Side-chain substitutions in a minibinder against a thioredoxin family protein

The starting design was a 92-residue minibinder that laid its second and third helices, and the loop between them, against a thioredoxin family protein. All structures and binding changes described here were computed, not measured.

Target sequence: MRELKSIEEFQVEKNKGKTIFFFTADWCGDCVYIKPVMPEIEAAHPDFTFIQVDRDEFIDLCGELSIMGIPSFVAFENGKETGRFVNKDRKTQAEIESFIKNLA

Starting binder sequence: SLNDTNKELKKILRRIIKALKKKKNDPKLSKKHRKLAETYLASVEQYAEKEKFTEKQQRKILKVLKRIFGHFPKLSKDAKKALEEVVKILNQ

Structure prediction before any mutation:
Amino acid sequence: MRELKSIEEFQVEKNKGKTIFFFTADWCGDCVYIKPVMPEIEAAHPDFTFIQVDRDEFIDLCGELSIMGIPSFVAFENGKETGRFVNKDRKTQAEIESFIKNLA
Amino acid sequence: SLNDTNKELKKILRRIIKALKKKKNDPKLSKKHRKLAETYLASVEQYAEKEKFTEKQQRKILKVLKRIFGHFPKLSKDAKKALEEVVKILNQ
């Protein structure tokens, strides 16, 4: 999964059609649990750009978006938030697929 | 040592958690700063769930804590002082 490199890139990518931001950290056990399934999820949803965001590196962005726990997902389409799956709980592939399916 | 800095870091996390719990309920906070305080609290609580951190992880946590004190410079004098000491040790 492509990693977010800057705040400028976040602004660009959220405006480029359908984008899902995946908020994660390497110390997060529940994040490590779901990372292996993310390539399969990406391949199943080629109309979305998936971007991984390091919660620690981008902590202030996470504050602005109210990312209250990780692993978490926020979806945008053309600059507007279309949905979010935000909490500290471990998430399964089936739950993530359901979240993506229910986006507008 | 990494074990000594790990112990100090966990003490700092606990102090910051206590201070952020109080800060997020401050009625004088703007909406923006309340959201930051809530997110910082949630983040630091997740750090505190771990027992041990590698040196790389400690350095990442310290950067986050410095960012928190950037927005809330008077959050905890004791935790800020202890943070500065851990930074000195890891930079030796």

Along binder helix 2, T39 lay against target C62 and G63, while Y40, S43 and Y47 formed hydrogen bonds with target D60, R55 and D56, respectively. Binder Q46, Y47, K50 and Q57 gathered around target W27. From helix 3, K60 formed salt bridges with target D26 and D54, and R67 with target D60. Each variant carried one substitution in the binder and was compared with the current lead, initially this design.

K35N shortened a helix 2 lysine that hydrogen-bonded to the backbone of target E64. The variant was predicted to bind about as well as the start. The asparagine only grazed target G63 and S66, suggesting that the lysine's bond was dispensable. The substitution was not kept.

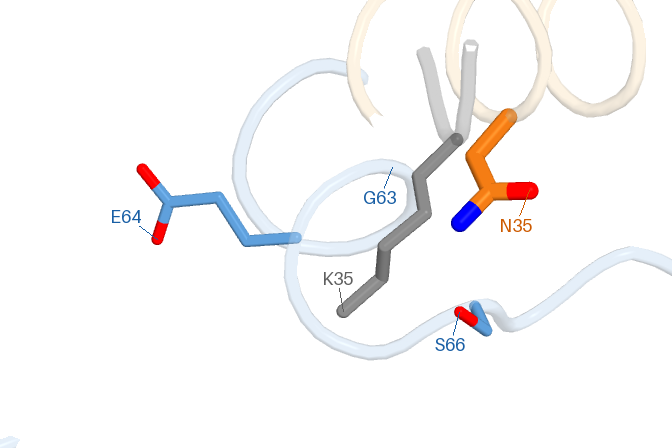
K35N near target G63, E64 and S66, with the old side chain gray, the new one orange and target residues blue. These views use one predicted model apiece and draw its polar contacts as dashes; a bond that most other predictions lack is treated as absent in the text.

K60R replaced the helix 3 lysine that paired with target D26 and D54. In the model, this left the binder about as able to bind the target. Arginine bridged target D54 and D56 instead, apparently an even trade within one acidic patch, and lysine stayed.

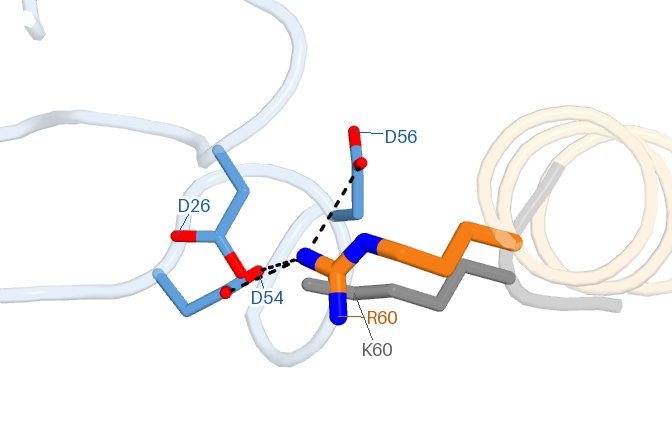
K60R with target D26, D54 and D56.

K35H offered another replacement for the lysine bonded to the target E64 backbone. With it introduced, predicted affinity fell. Histidine hydrogen-bonded to target S66, and around target W27, binder F53 and I61 gained contact while Q46 lost it. K35N had shed the same backbone bond and Q46 contact without penalty, so those losses did not explain the result.

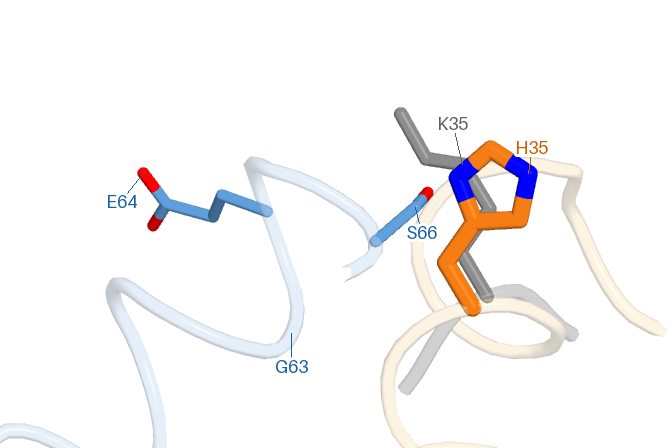
K35H beside target G63, E64 and S66.

V64A trimmed a helix 3 valine that rested against target D56. The modelled interface bound better, and this variant became the current lead. Alanine touched both target D56 and I59, binder F53 reached target W27, and binder T39 exchanged target C62 for S66 and M68. A smaller residue with a wider reach suggested that removing bulk had let the helices settle more snugly.

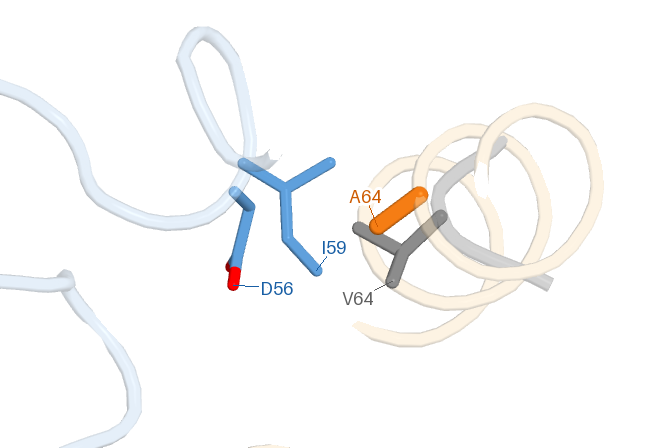
V64A with target D56 and I59.

R67K changed the helix 3 arginine that lay against target I59 and formed a salt bridge with target D60. The substitution was predicted to leave the binder better able to bind, and it joined V64A in the current lead. Lysine contacted target I59 and D60 and hydrogen-bonded to the backbone of target E57. Its compact amine may have suited this site well enough to outweigh the lost salt bridge.

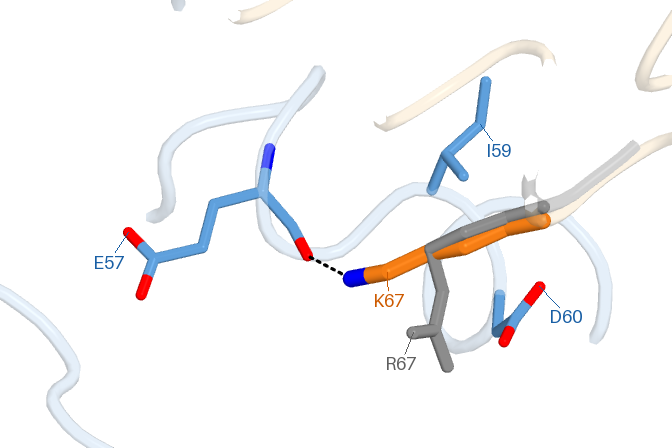
R67K near target E57, I59 and D60.

Q57E put an acid in place of a helix 3 glutamine that touched target W27. Computed affinity fell. Glutamate still touched the tryptophan, so the contacts offered no explanation, although repulsion from nearby target D26 was one possibility.

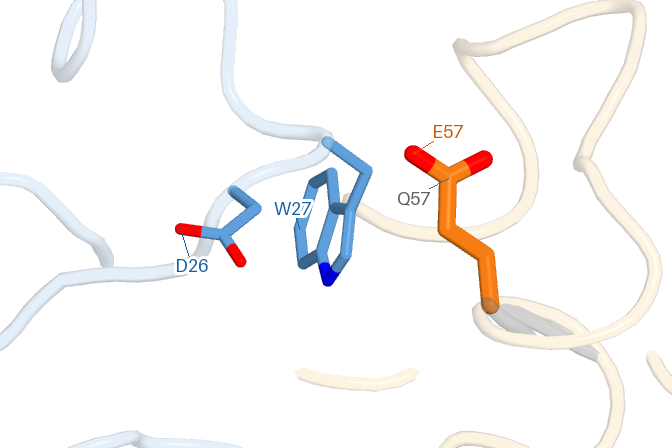
Q57E beside target D26 and W27.

T39Y enlarged a helix 2 threonine that now sat against target G63, S66 and M68. This interface was predicted to bind worse. Tyrosine hydrogen-bonded to the backbones of target I59 and G63 and spread over target C62, I67 and M68, but binder L36, E38 and A64 each lost a contact. The ring probably made its own interactions at the expense of the surrounding fit.

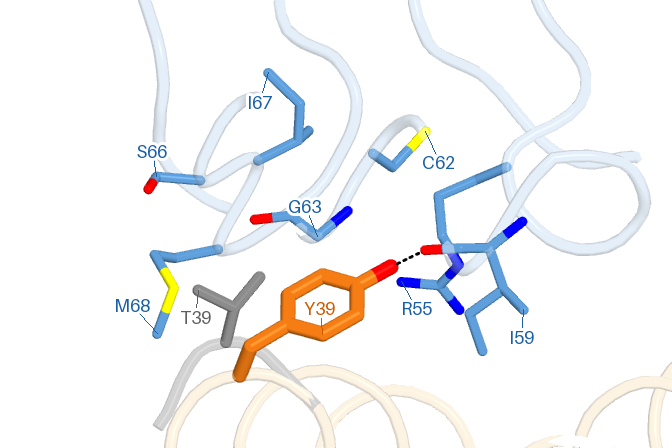
T39Y among target I59, C62, G63, S66, I67 and M68.

S43D altered a helix 2 serine that hydrogen-bonded to target R55, in part through the backbone. The binder was predicted to be less able to bind. Aspartate pressed against target R55 and formed a salt bridge with it, while binder K67 lost contact with target D60. The ion pair may not have repaid the cost of stripping water from a carboxylate in a confined site.

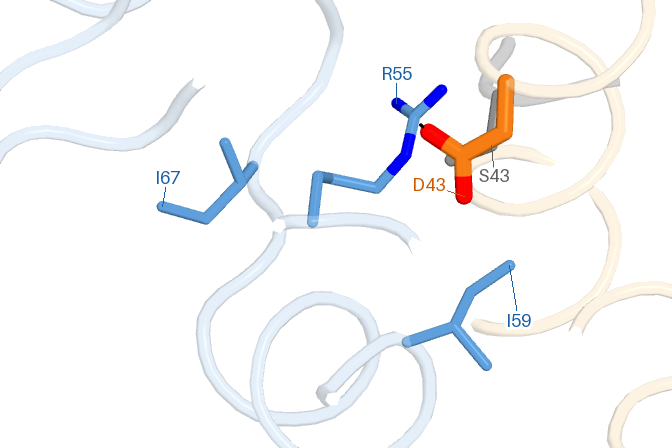
S43D with target R55, I59 and I67.

S43Q gave the same partner of target R55 a longer, neutral side chain. Modelled affinity fell sharply. Glutamine lay against target R55 and I59 and hydrogen-bonded to target D56, while binder L36 left target G63 and binder T39 changed partners. Together with S43D, this suggested that position 43 had little room to spare.

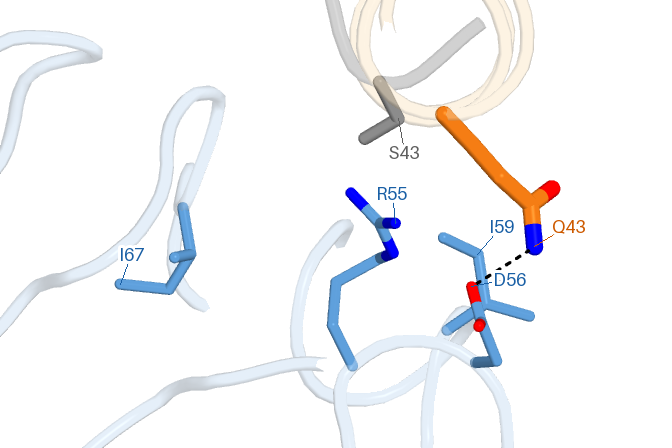
S43Q with target R55, D56, I59 and I67.

K50Y replaced the loop lysine that leaned on target W27. The interface was predicted to bind better, and the current lead became V64A+R67K+K50Y. Tyrosine contacted both target W27 and C28 and hydrogen-bonded to the backbone of target G29. Its ring likely offered the tryptophan a broader surface while holding a hydroxyl within reach of the target backbone.

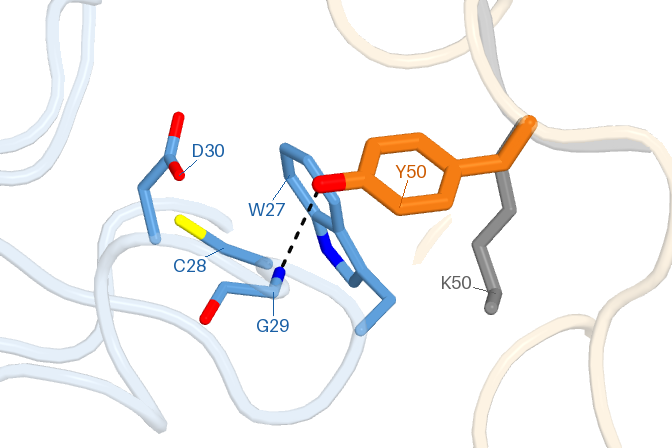
K50Y beside target W27, C28, G29 and D30.

I68K introduced a charge at a helix 3 isoleucine that touched target I59 in the current lead. The variant was predicted to be far less able to bind. The model could not place it on the target with confidence, so its contacts were unknown. Forcing a charged group into a hydrophobic contact was a plausible cause.

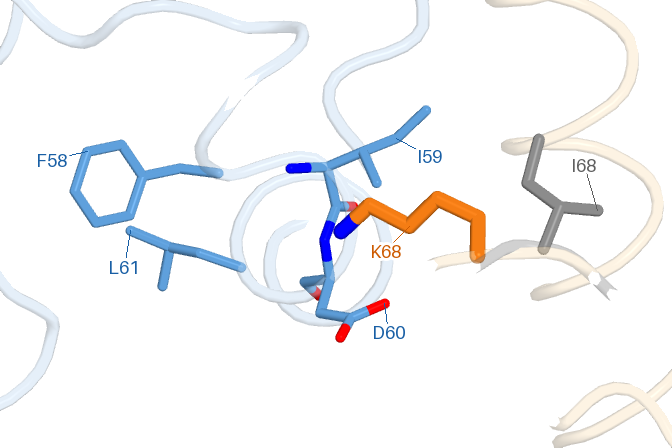
I68K laid onto the earlier design's pose, with target F58, I59, D60 and L61.

K67L removed the lysine that bonded to the backbone of target E57 and touched target I59. Predicted affinity held about steady, and lysine was retained. Leucine kept only the I59 contact, so the hydrogen bond seemed inessential. Lysine's earlier advantage may therefore have owed more to removing arginine's bulky end group than to adding a bond.

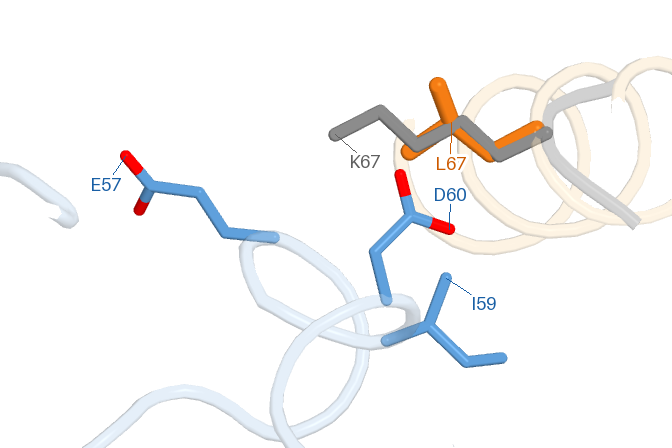
K67L near target E57, I59 and D60.

K60H replaced a lysine whose salt bridge in the current lead was with target D54. The computed interface bound worse. Histidine hydrogen-bonded to target D54 and touched target D56, while binder Y47 lost contact with target R55. Since arginine had been tolerated and histidine is mostly uncharged at neutral pH, this acidic patch appeared to favor a full positive charge.

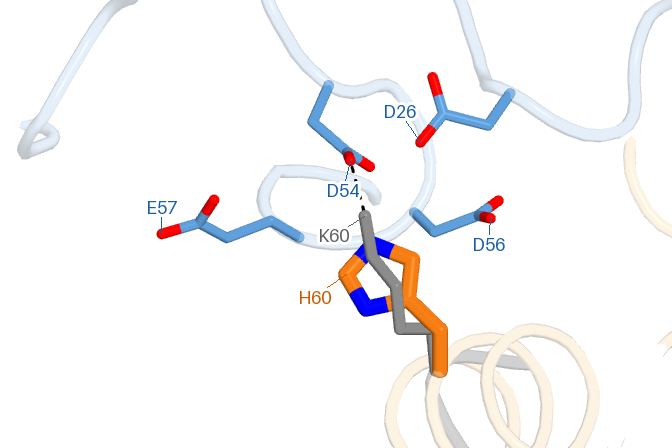
K60H with target D26, D54, D56 and E57.

A64W put the largest side chain where alanine sat against target D56 and I59. This was predicted to leave the binder much less able to bind. Tryptophan touched the same residues, but contacts shifted along helix 2, where binder L36, E38 and T39 lost target G63, M68 and S66, respectively. Alanine had now outperformed both valine and tryptophan, consistent with bulk here disturbing how the helices sat.

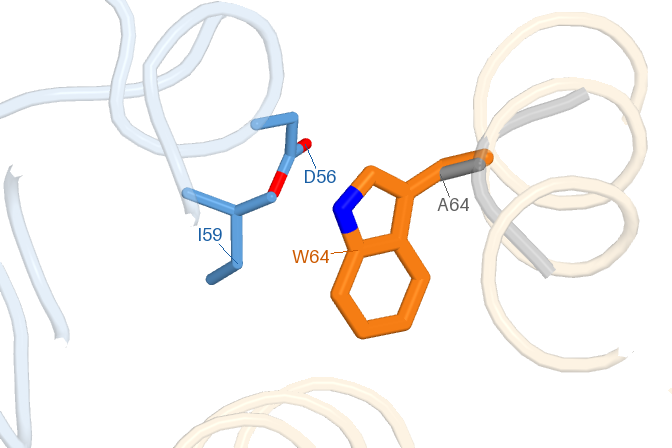
A64W with target D56 and I59, the old binder laid onto the new pose.

Y50L exchanged the loop tyrosine, which contacted target W27, C28 and the G29 backbone, for an aliphatic residue. Predicted affinity dropped steeply. Leucine retained only target W27, while binder F53 lost that residue and binder Y47 lost target R55. As neither lysine nor leucine matched tyrosine, the site probably rewarded its ring, its hydroxyl or both.

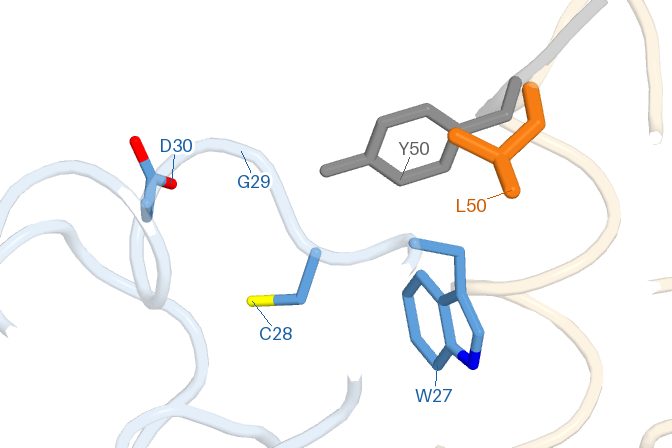
Y50L beside target W27, C28, G29 and D30.

Q46L changed a helix 2 glutamine that lay against target W27 and hydrogen-bonded to the backbone of target I70. The interface was expected to bind worse. Leucine touched both residues but could not supply the bond, and binder Y40 lost its hydrogen bond to target D60. Covering a backbone polar group without offering it a partner may have contributed.

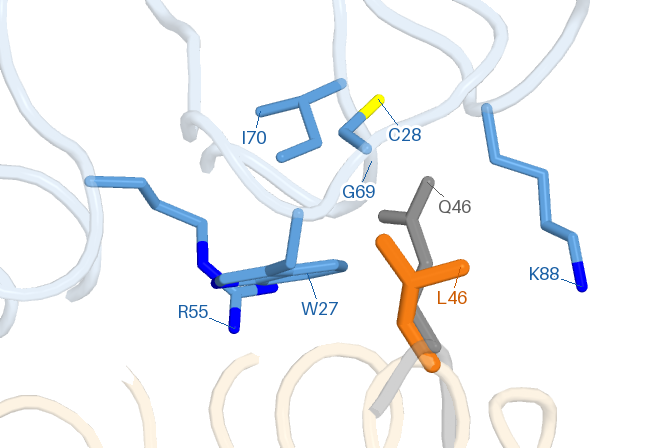
Q46L among target W27, C28, R55, G69, I70 and K88.

Q57R placed a long, positive side chain where glutamine touched target W27. In the model, the binder became far less able to bind. Arginine kept that contact and hydrogen-bonded to the backbone of target D26, while target R55 gained a bond to binder Q46 and lost contact with binder Y47. These modest changes did not account for so large a decline.

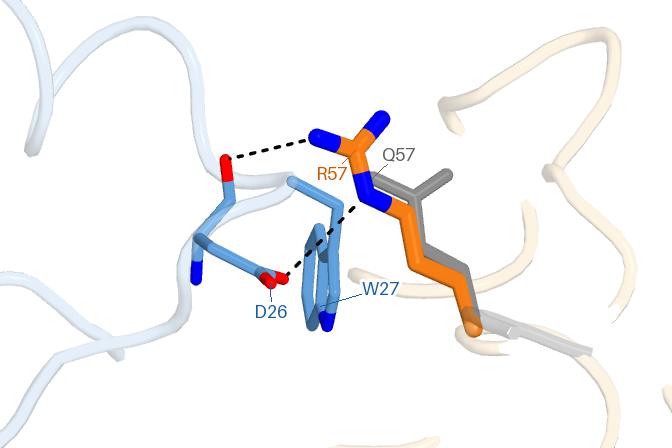
Q57R beside target D26 and W27.

S43T added a methyl group to the serine hydrogen-bonded to target R55. Computed affinity was essentially unchanged, and serine stayed. Threonine touched target R55 without the bond, and binder Y40 moved its hydrogen bond from target D60 to the backbone of target I59. Set beside aspartate and glutamine, this suggested that being small and neutral mattered more than the bond itself.

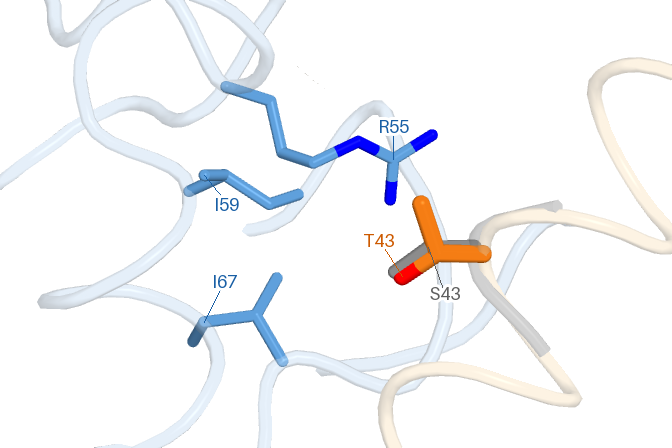
S43T with target R55, I59 and I67.

Q57E was tried again at the glutamine touching target W27, now in a lead containing K50Y. This time the interface was predicted to bind about the same, and glutamine was retained. Glutamate again kept the tryptophan contact, leaving the differing outcomes unexplained. The earlier penalty may have depended on the neighboring loop, or reflected variability in the prediction.

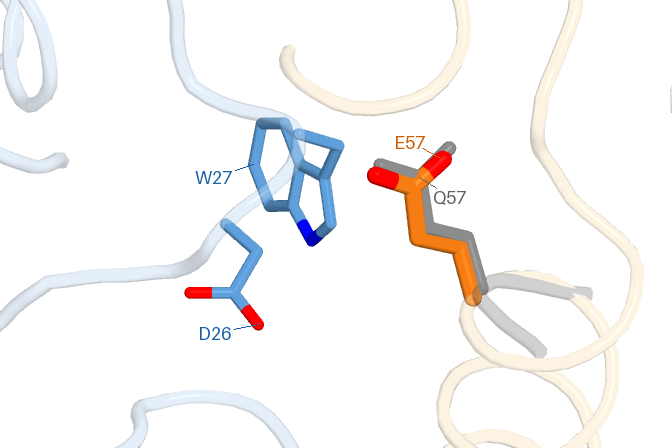
Q57E with target D26 and W27.

The best design overall was V64A+R67K+K50Y. It was predicted to bind far better than the starting design, and its interface was modelled with confidence.

Final binder sequence: SLNDTNKELKKILRRIIKALKKKKNDPKLSKKHRKLAETYLASVEQYAEYEKFTEKQQRKILKALKKIFGHFPKLSKDAKKALEEVVKILNQ

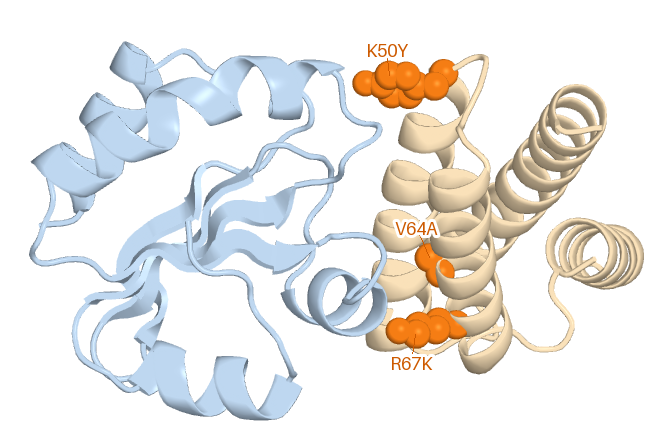
The final complex, with the target pale blue, the binder pale orange and the side chains that differ from the start shown as orange spheres.

The predictions favored a binder that covered two hydrophobic residues on the target, W27 and I59, while pairing with the polar groups around them. Binder Q46, Y47, Y50, F53 and Q57 enclosed target W27. Tyrosine was preferred at position 50 and glutamine at 46, each combining packing with a hydrogen bond to the target backbone, and neither charged replacement improved on glutamine at 57. Binder Y40, A64, K67 and I68 surrounded target I59, where the model favored a very small residue at 64, lysine or leucine at 67, and a hydrophobic residue at 68.

Elsewhere, the predictions favored lysine or arginine at binder position 60, facing target D54, and serine or threonine at 43, facing target R55. Binder Y40 and H71 hydrogen-bonded to target D60, although neither was varied. The choices to avoid were bulk at binder positions 39, 43 and 64, an acid at 43, a positive charge at 57 or 68, leucine at 46 or 50, and histidine at 35 or 60. A side chain's new contacts were a poor guide to predicted affinity when they came at the expense of its neighbors.